Scientist: How does a nanobody grip a surface where greasy side chains sit among charged ones, spread across helices and strands? That is the problem posed by this site on the DUF952 domain-containing protein from Neorhodopirellula lusitana.

The target is: MPAATICKIITHPELEQAIRTGSFAGSTLDQADGFLHFSTEAQVAGTLAAHYAGATDLWLIRVRTQVLGDDLRWEKSRDGSLFPHLYGTLLTRKVDCIEPIDAQP

The starting nanobody is: DVQLVESGGGLVHPGGSLRLSCAASGRTSGILFMGWFRQAPGKDREFVAAIFWSGGSIYYADSVQGRFTISRDNDKNSVYLQMNSLKPEDTAVYYCAAVALRGGLIPIKNLFYWGRGTQVTVSS

Computed backbone of the complex, before any changes:
């Protein structure tokens, strides 16, 4: 069953931009792919290990899927697992909560 | 809980200058940034300038770049906005804003703190 809350790891500059502009522009990869990459709660640790190893100044934002509408799609990655992708704008005010995180070993 | 107190607004002729101040008090240990937004009559609130505590990054809206300067007090949780070459379109209520993070999950609505605002009027 699709998760009720999805997560995104963001960097300090990405958080700064979202606060300043009122919306999340996404990472360079998100912009190249044309959608925002999210994770389920269970997928966060794998994403941290694969893409953010040793990084500091990271934040985890949480968004309830019910506020995202039809722009949210669940699509397979290389390993066959479904990941949540948002084909639209994420307004900062729609984020449910945020917490600082580290990717330290 | 962060409290923000603004000062320095007023009436000024075009081309003039004003300096806004904002002091943060209360639980200030988790402040990520402080800055300024403004709201003109009939318009949405818009970003003006911010200074981020980590790394000291400074950002300006395009409309004020080169005319406004944000700075902070080294020993206090205070920011200043020096506004030069003021134009009638700068007329607005200016709000001090702070974003603060604490440990644990923080609802986004509790991330932002706002002052009561100070009026800036630029007219001939």
């Amino acid at each position: 069953m699709p998760a009720a809350t999805i997560c995104k790891i963001i960097t300090h500059p990405e958080l700064e931009q979202a606060i300043r502009t009122g919306s999340f522009a996404g990472s360079t990869l998100d912009q190249a792919d044309g959608f925002l990459h999210f994770s389920t709660e269970a997928q966060v640790a794998g994403t941290l290990a694969a893409h953010y190893a040793g990084a500091t100044d990271l934040w985890l934002i949480r968004v309830r899927t019910q506020v995202l509408g039809d722009d949210l799609r669940w699509e397979k990655s290389r390993d066959g697992s479904l990941f949540p992708h948002l084909y639209g704008t994420l307004l900062t005010r729609k984020v449910d909560c945020i917490e600082p995180i580290d990717a330290q070993p | 809980d962060v409290q923000l107190v603004e000062s320095g607004g007023g009436l000024v002729h075009p081309g003039g200058s004003l300096r806004l101040s904002c002091a943060a008090s209360g639980r200030t240990s988790g402040i990520l940034f402080m800055g300024w937004f403004r709201q003109a009559p009939g318009k949405d609130r818009e970003f003006v300038a911010a200074i981020f505590w980590s790394g000291g990054s400074i950002y300006y809206a395009d409309s004020v770049q080169g005319r406004f300067t944000i700075s902070r007090d080294n020993d206090k949780n205070s920011v200043y906005l020096q506004m030069n070459s003021l134009k009638p379109e700068d007329t607005a209520v200016y709000y001090c804003a702070a974003v603060a993070l604490r440990g644990g999950l923080i609802p986004i609505k509790n991330l932002f703190y706002w002052g009561r605002g100070t009026q800036v009027t630029v007219s001939s």

Colleague: Every structure and change in binding here is predicted, not measured. Numbering is sequential along each chain, with no antibody scheme. The binder's CDR1 and CDR2 loops meet the target helix carrying H12, E16, I19 and R20, while CDR3 forms backbone hydrogen bonds with target strand residues D96 and I98.

Scientist: Should the candidate with binder mutation I108R bind worse than the start?

Colleague: Yes, it is predicted to bind worse. In CDR3, I108 rests against target V95 and bonds to the backbone of target D96. Arginine puts a charge beside that valine, which may be costly here, but the candidate has no reliable pose to inspect. The start remains the running best.

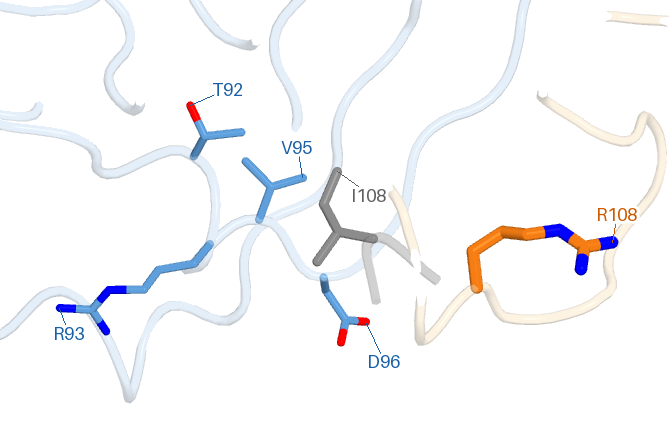
I108R is overlaid on the earlier pose, with the old side chain gray, the new one orange, and target T92, R93, V95 and D96 blue. Dashes in these pictures mark polar contacts in a single prediction; only those that persist from model to model count as bonds in the text.

Scientist: Would I106L make a stronger or weaker candidate?

Colleague: Weaker, the prediction suggests. CDR3's I106 shares a backbone hydrogen bond with target I98. Leucine is similarly greasy but branches farther from the backbone, which may suit strand pairing less well. Its own contacts are uncertain.

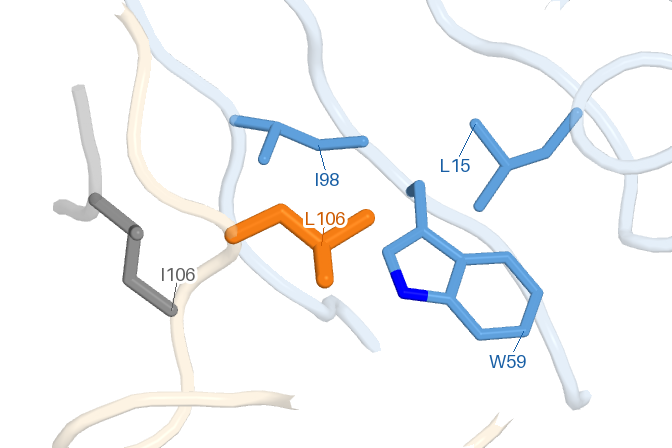
I106L is overlaid on the earlier pose beside target L15, W59 and I98.

Scientist: Will L32F, S57N, L105I and I108R together engage the target more strongly?

Colleague: Yes, more strongly in the prediction, and this becomes the running best. In CDR1, L32 touched target H12 and W59, whereas F32 meets target L15 and I19. In CDR2, S57 had no steady partner, but N57 touches and hydrogen-bonds to target E16. In CDR3, I105 keeps target E99 while giving up R62 and C97. R108 keeps the backbone bond and leans on target D96, though near the like charge of target R64. Binder F52, I106 and L111 also gain packing against target I19, I98 and T92, respectively.

No single mutation can take the credit, but one that hurts alone can evidently belong to a better combination.

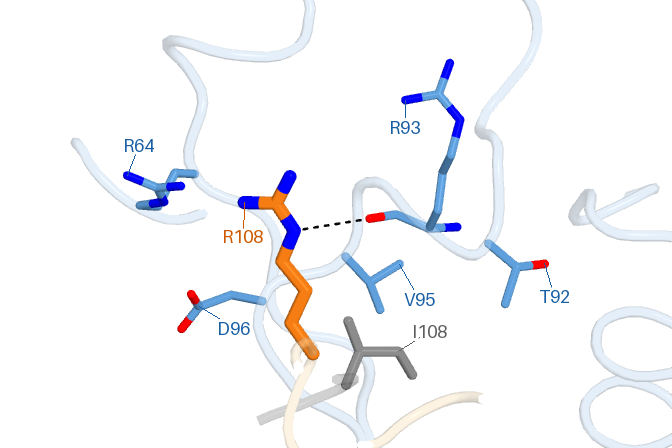
I108R is shown with target R64, T92, R93, V95 and D96.

Scientist: What's the likely effect of F52K?

Colleague: A large predicted loss in binding. The F52 ring in CDR2 lies against target E16 and I19. Lysine could in principle pair with the glutamate, but no dependable pose emerges. A flexible, charged chain probably cannot replace the flat packing surface.

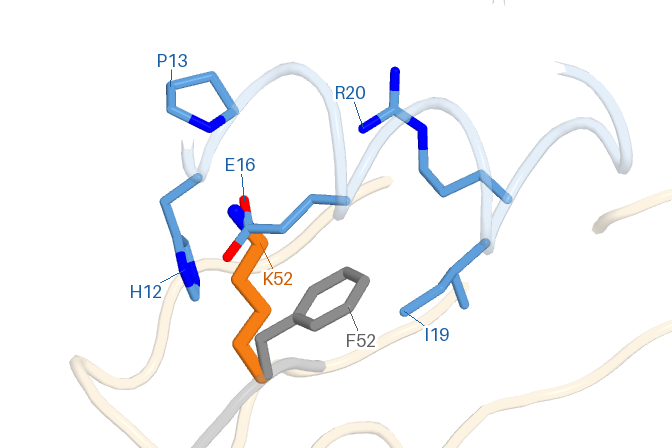
F52K is overlaid on the earlier pose near target H12, E16, I19 and R20.

Scientist: Should F52N bind worse than the running best?

Colleague: Yes, far worse by prediction. Its placement is unresolved, but asparagine is neutral, so charge cannot explain both results. Losing the ring's cover over target E16 and I19 is a plausible common cause.

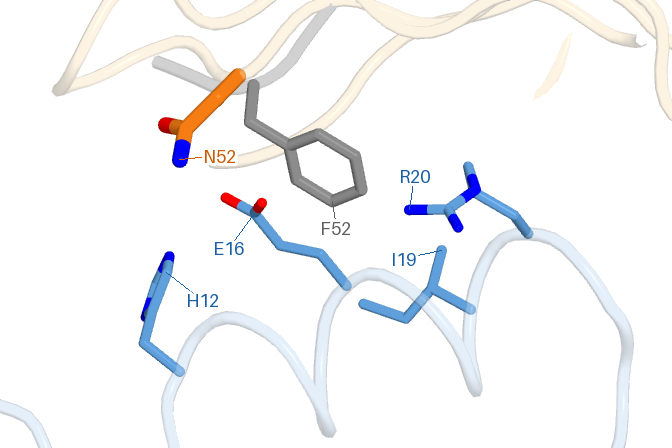
F52N is overlaid on the earlier pose near target H12, E16, I19 and R20.

Scientist: Would G55S be stronger or weaker?

Colleague: Stronger, as modelled, so it is carried forward. G55 in CDR2 had no lasting contact, while serine hydrogen-bonds to target E16, whose carboxylate can accept several donors. That bond probably helps. Binder F32 also picks up target H12 and W59, while binder N57 loses its packing against E16.

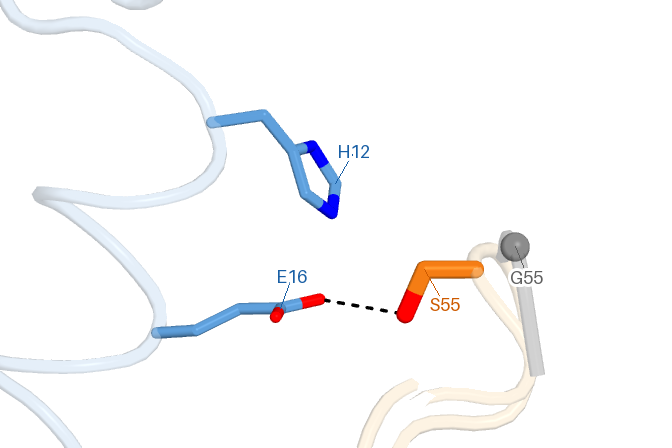
G55S is shown with target H12 and E16.

Scientist: Will P107V let the binder engage more strongly?

Colleague: Yes, it is expected to, and it joins the running best. Both proline and valine only graze target D96 and C97, so contacts don't explain the gain. Valine's preference for an extended backbone may suit this stretch of CDR3.

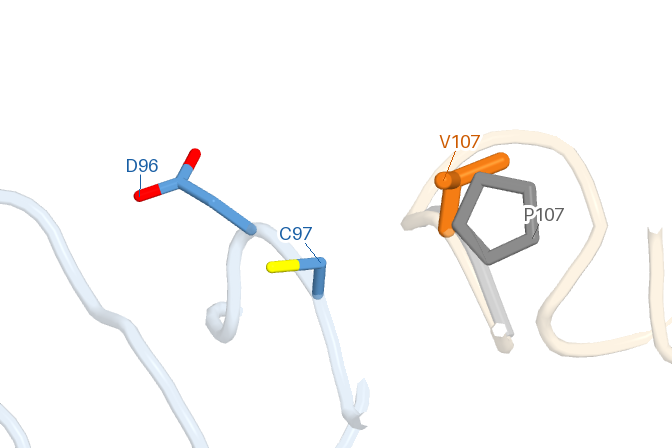
P107V is shown with target D96 and C97.

Scientist: What should we expect from F33S, F52L, N57H and V107N together?

Colleague: A large computed loss, with no trustworthy pose. Binder F33 and F52 both covered target I19, N57 bonded to target E16, and V107 brushed the target strand. Removing both rings may be costly, but the mutations cannot be judged separately.

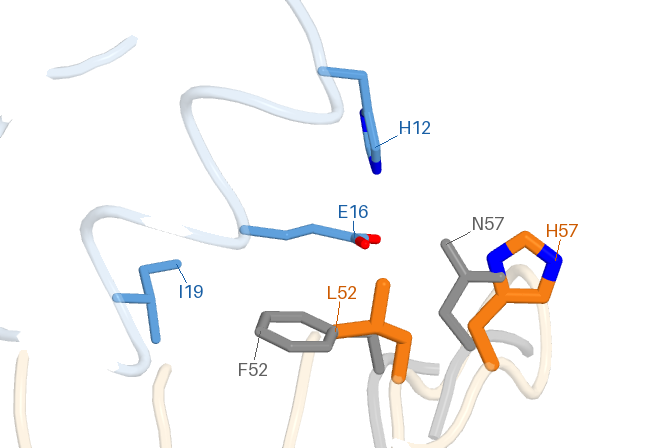
F52L and N57H are overlaid on the earlier pose beside target H12, E16 and I19.

Scientist: Should K109A bind worse than the running best?

Colleague: No, it is predicted to bind about the same. Neither side chain at this CDR3 position holds a target contact, which fits the result. K109 stays.

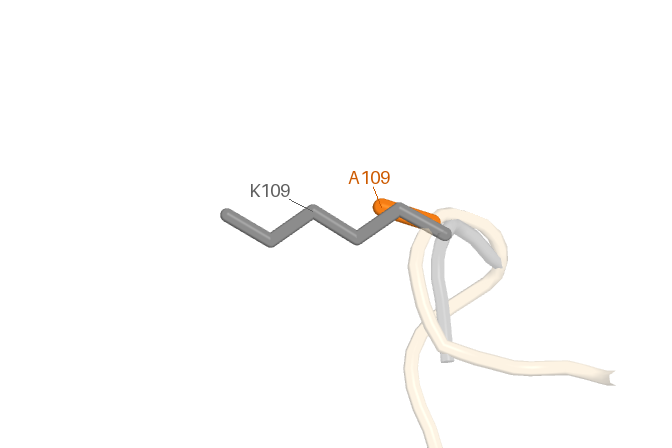
K109A is shown with no target residue close enough to draw.

Scientist: Would L111E make a stronger or weaker candidate?

Colleague: Far weaker, the prediction says. L111 in CDR3 sits against target T92. The candidate cannot be placed reliably, but glutamate would presumably pay heavily for shedding water to fill a leucine's place.

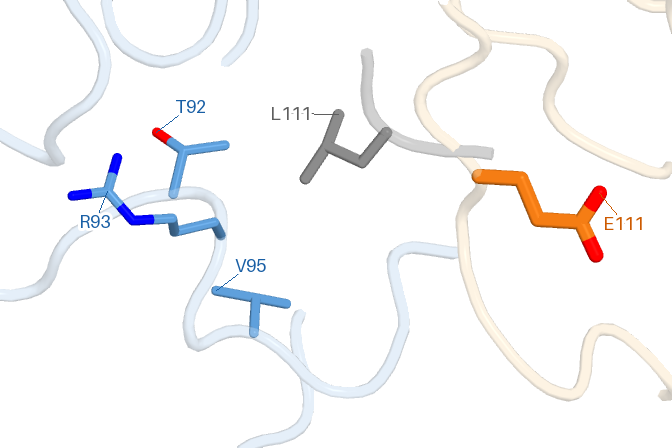
L111E is shown with target T92, R93 and V95.

Scientist: Will L101V strengthen the interaction?

Colleague: No, predicted binding is about as strong, and L101 stays. This CDR3 leucine reaches target W59, whereas the shorter valine has no steady partner. That contact appears to contribute little.

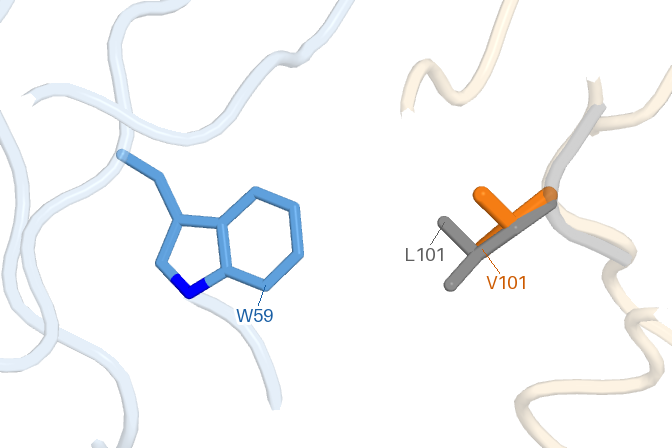
L101V is shown with target W59.

Scientist: What's the likely effect of I106V?

Colleague: A large loss in modelled binding. The backbone bond to target I98 disappears, V106 only skims target D96 and C97, and binder I105 loses target E99. Valine keeps isoleucine's branching but is smaller, while leucine kept the size and changed the branching. Both features may be needed to seat this backbone.

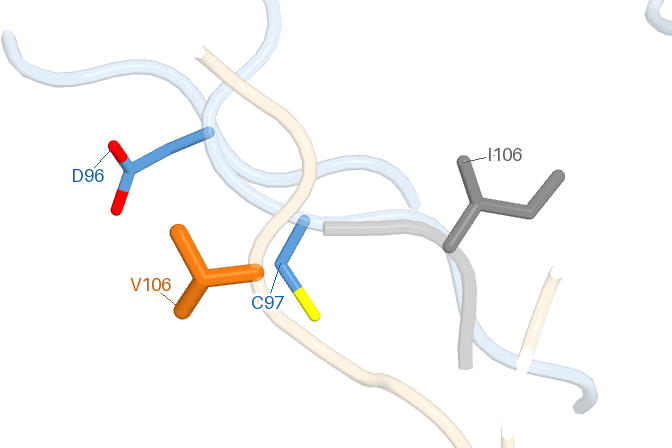
I106V is shown near target D96 and C97, with the old binder overlaid on the new pose.

Scientist: Should Y59L bind worse than the running best?

Colleague: Yes, it is expected to bind far worse. Y59 in CDR2 lies against target E16 and R20 and hydrogen-bonds to E16. Leucine hardly reaches either, although binder N57 regains packing against E16. The missing ring and hydroxyl probably account for the loss.

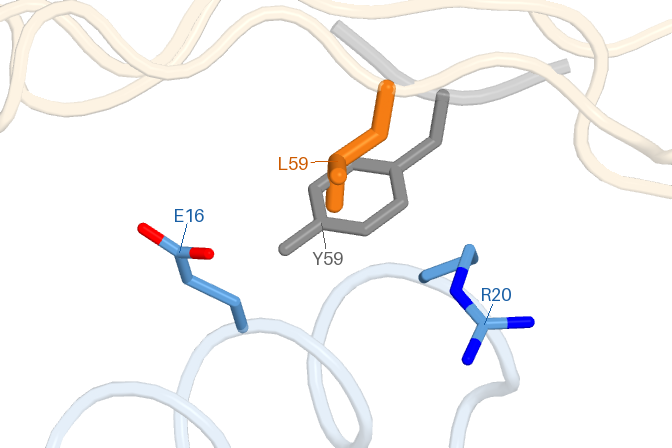
Y59L is shown with target E16 and R20.

Scientist: Would N57G, Y59I, I105T and L111F together be stronger or weaker?

Colleague: Far weaker, as computed, and the bound arrangement is uncertain. Binder N57 and Y59 bonded to target E16, which glycine and isoleucine have no side-chain donor to do. Binder I105 and L111 met target E99 and T92, so altered packing could contribute too.

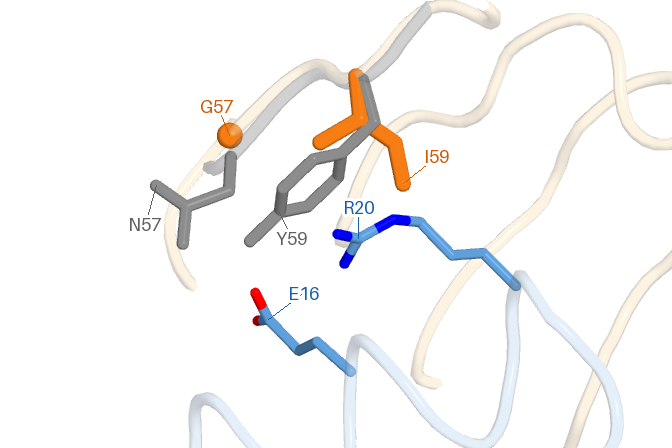
Y59I and N57G are overlaid on the earlier pose beside target E16 and R20.

Scientist: Will F52W let the binder engage more strongly?

Colleague: No, much less strongly in the prediction. Tryptophan still meets target E16 and I19, but binder F32 loses target H12. The larger ring may disturb its neighbours, though these contacts hardly explain so large a drop.

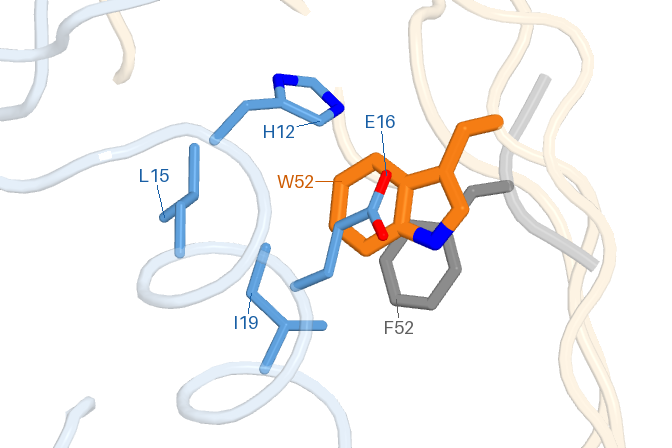
F52W is shown with target H12, L15, E16 and I19.

Scientist: What's the likely effect of F33L, F52L, S54R and F112I?

Colleague: A large predicted loss. Binder F33, F52 and F112 converge on target I19 from all three CDRs, while S54 lightly touches target H12. Dismantling that aromatic cluster is a plausible cause, but the new arginine could matter too, and there is no credible pose to consult.

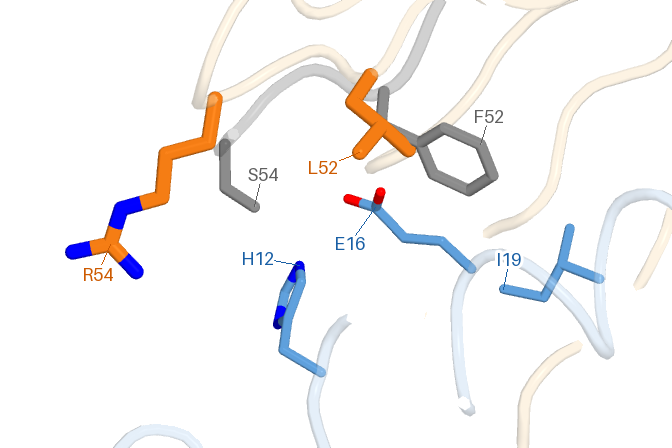
F52L and S54R are overlaid on the earlier pose beside target H12, E16 and I19.

Scientist: Should V107Y bind worse than the running best?

Colleague: No, it is predicted to bind far better, and becomes the running best. Where valine only brushed target D96 and C97, tyrosine settles against C97. Binder V99 also gains contact with target I19. The ring probably covers strand surface that proline and valine could not reach.

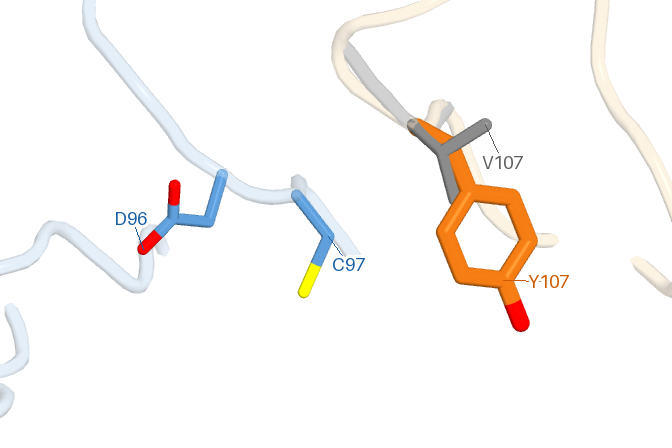
V107Y is shown with target D96 and C97.

Scientist: Would Y59E be stronger or weaker?

Colleague: Weaker, as modelled. Glutamate keeps contact with target R20, but replaces tyrosine's hydrogen bond to target E16 with a nearby like charge. The retained contact may be why the setback is milder than with leucine, though the running best has since changed.

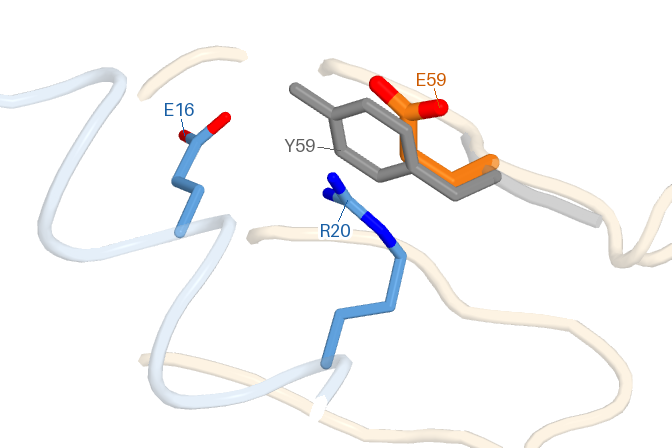
Y59E is shown with target E16 and R20.

Scientist: Will F33A, N57S, R102K and R108I together engage more strongly?

Colleague: No, far less strongly by prediction. On the binder, A33 loses target I19, S57 keeps the bond to target E16, and position 102 has no steady contact either way. R108 had by now formed a salt bridge with target D96 and a hydrogen bond to the backbone of target K94. Isoleucine loses both, but keeps the backbone bond to D96 and contacts target T92, R93, V95, D96 and I98.

Binder I105 and I106 gain target C97 and L15, respectively, while binder L111 loses T92. The added packing apparently cannot offset the losses, though no mutation is isolated.

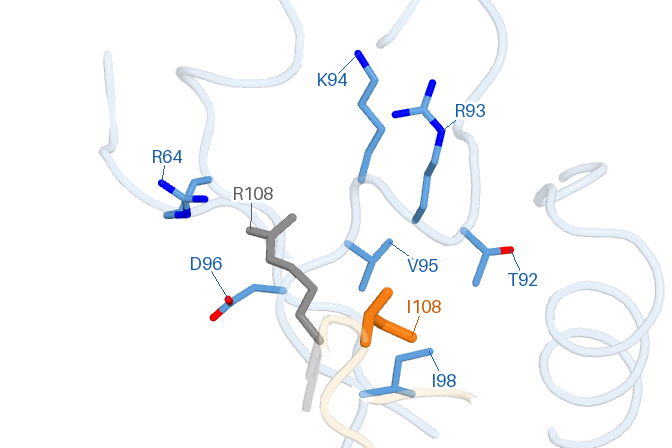
R108I is shown with target R64, T92, R93, K94, V95, D96 and I98.

Scientist: Which candidate is best overall?

Colleague: The one carrying L32F, G55S, S57N, L105I, P107Y and I108R. It is predicted to bind far better than the start, with a confidently modelled interface.

Its sequence is: DVQLVESGGGLVHPGGSLRLSCAASGRTSGIFFMGWFRQAPGKDREFVAAIFWSSGNIYYADSVQGRFTISRDNDKNSVYLQMNSLKPEDTAVYYCAAVALRGGIIYRKNLFYWGRGTQVTVSS

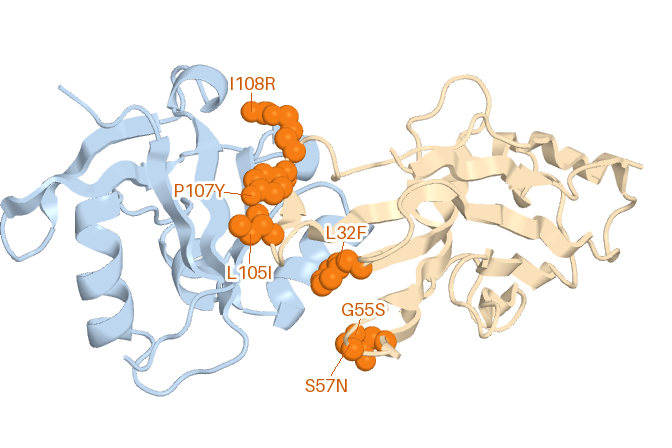
The final complex is shown with the target pale blue, the binder pale orange, and side chains that differ from the start as orange spheres.

Scientist: So what does this target want from a binder?

Colleague: On the helix, the predictions favor aromatic cover of target I19 by binder F32, F33, F52 and F112, with the clearest evidence for phenylalanine at 52. Around target E16, they favor neutral hydrogen-bond donors: binder S55, N57 and Y59, the last also lying against target R20.

Along the strand, they favor binder I106 for backbone pairing with target I98, and tyrosine at 107 against target C97, with leucine at 111 against nearby target T92. Binder R108 pairs with target D96, but is supported only in combination. Binder positions 101 and 109 tolerate the mutations tried.

The predictions argue against making binder position 52 polar or bulkier, replacing the tyrosine at 59, putting an acid at 111, or reshaping I106 even subtly.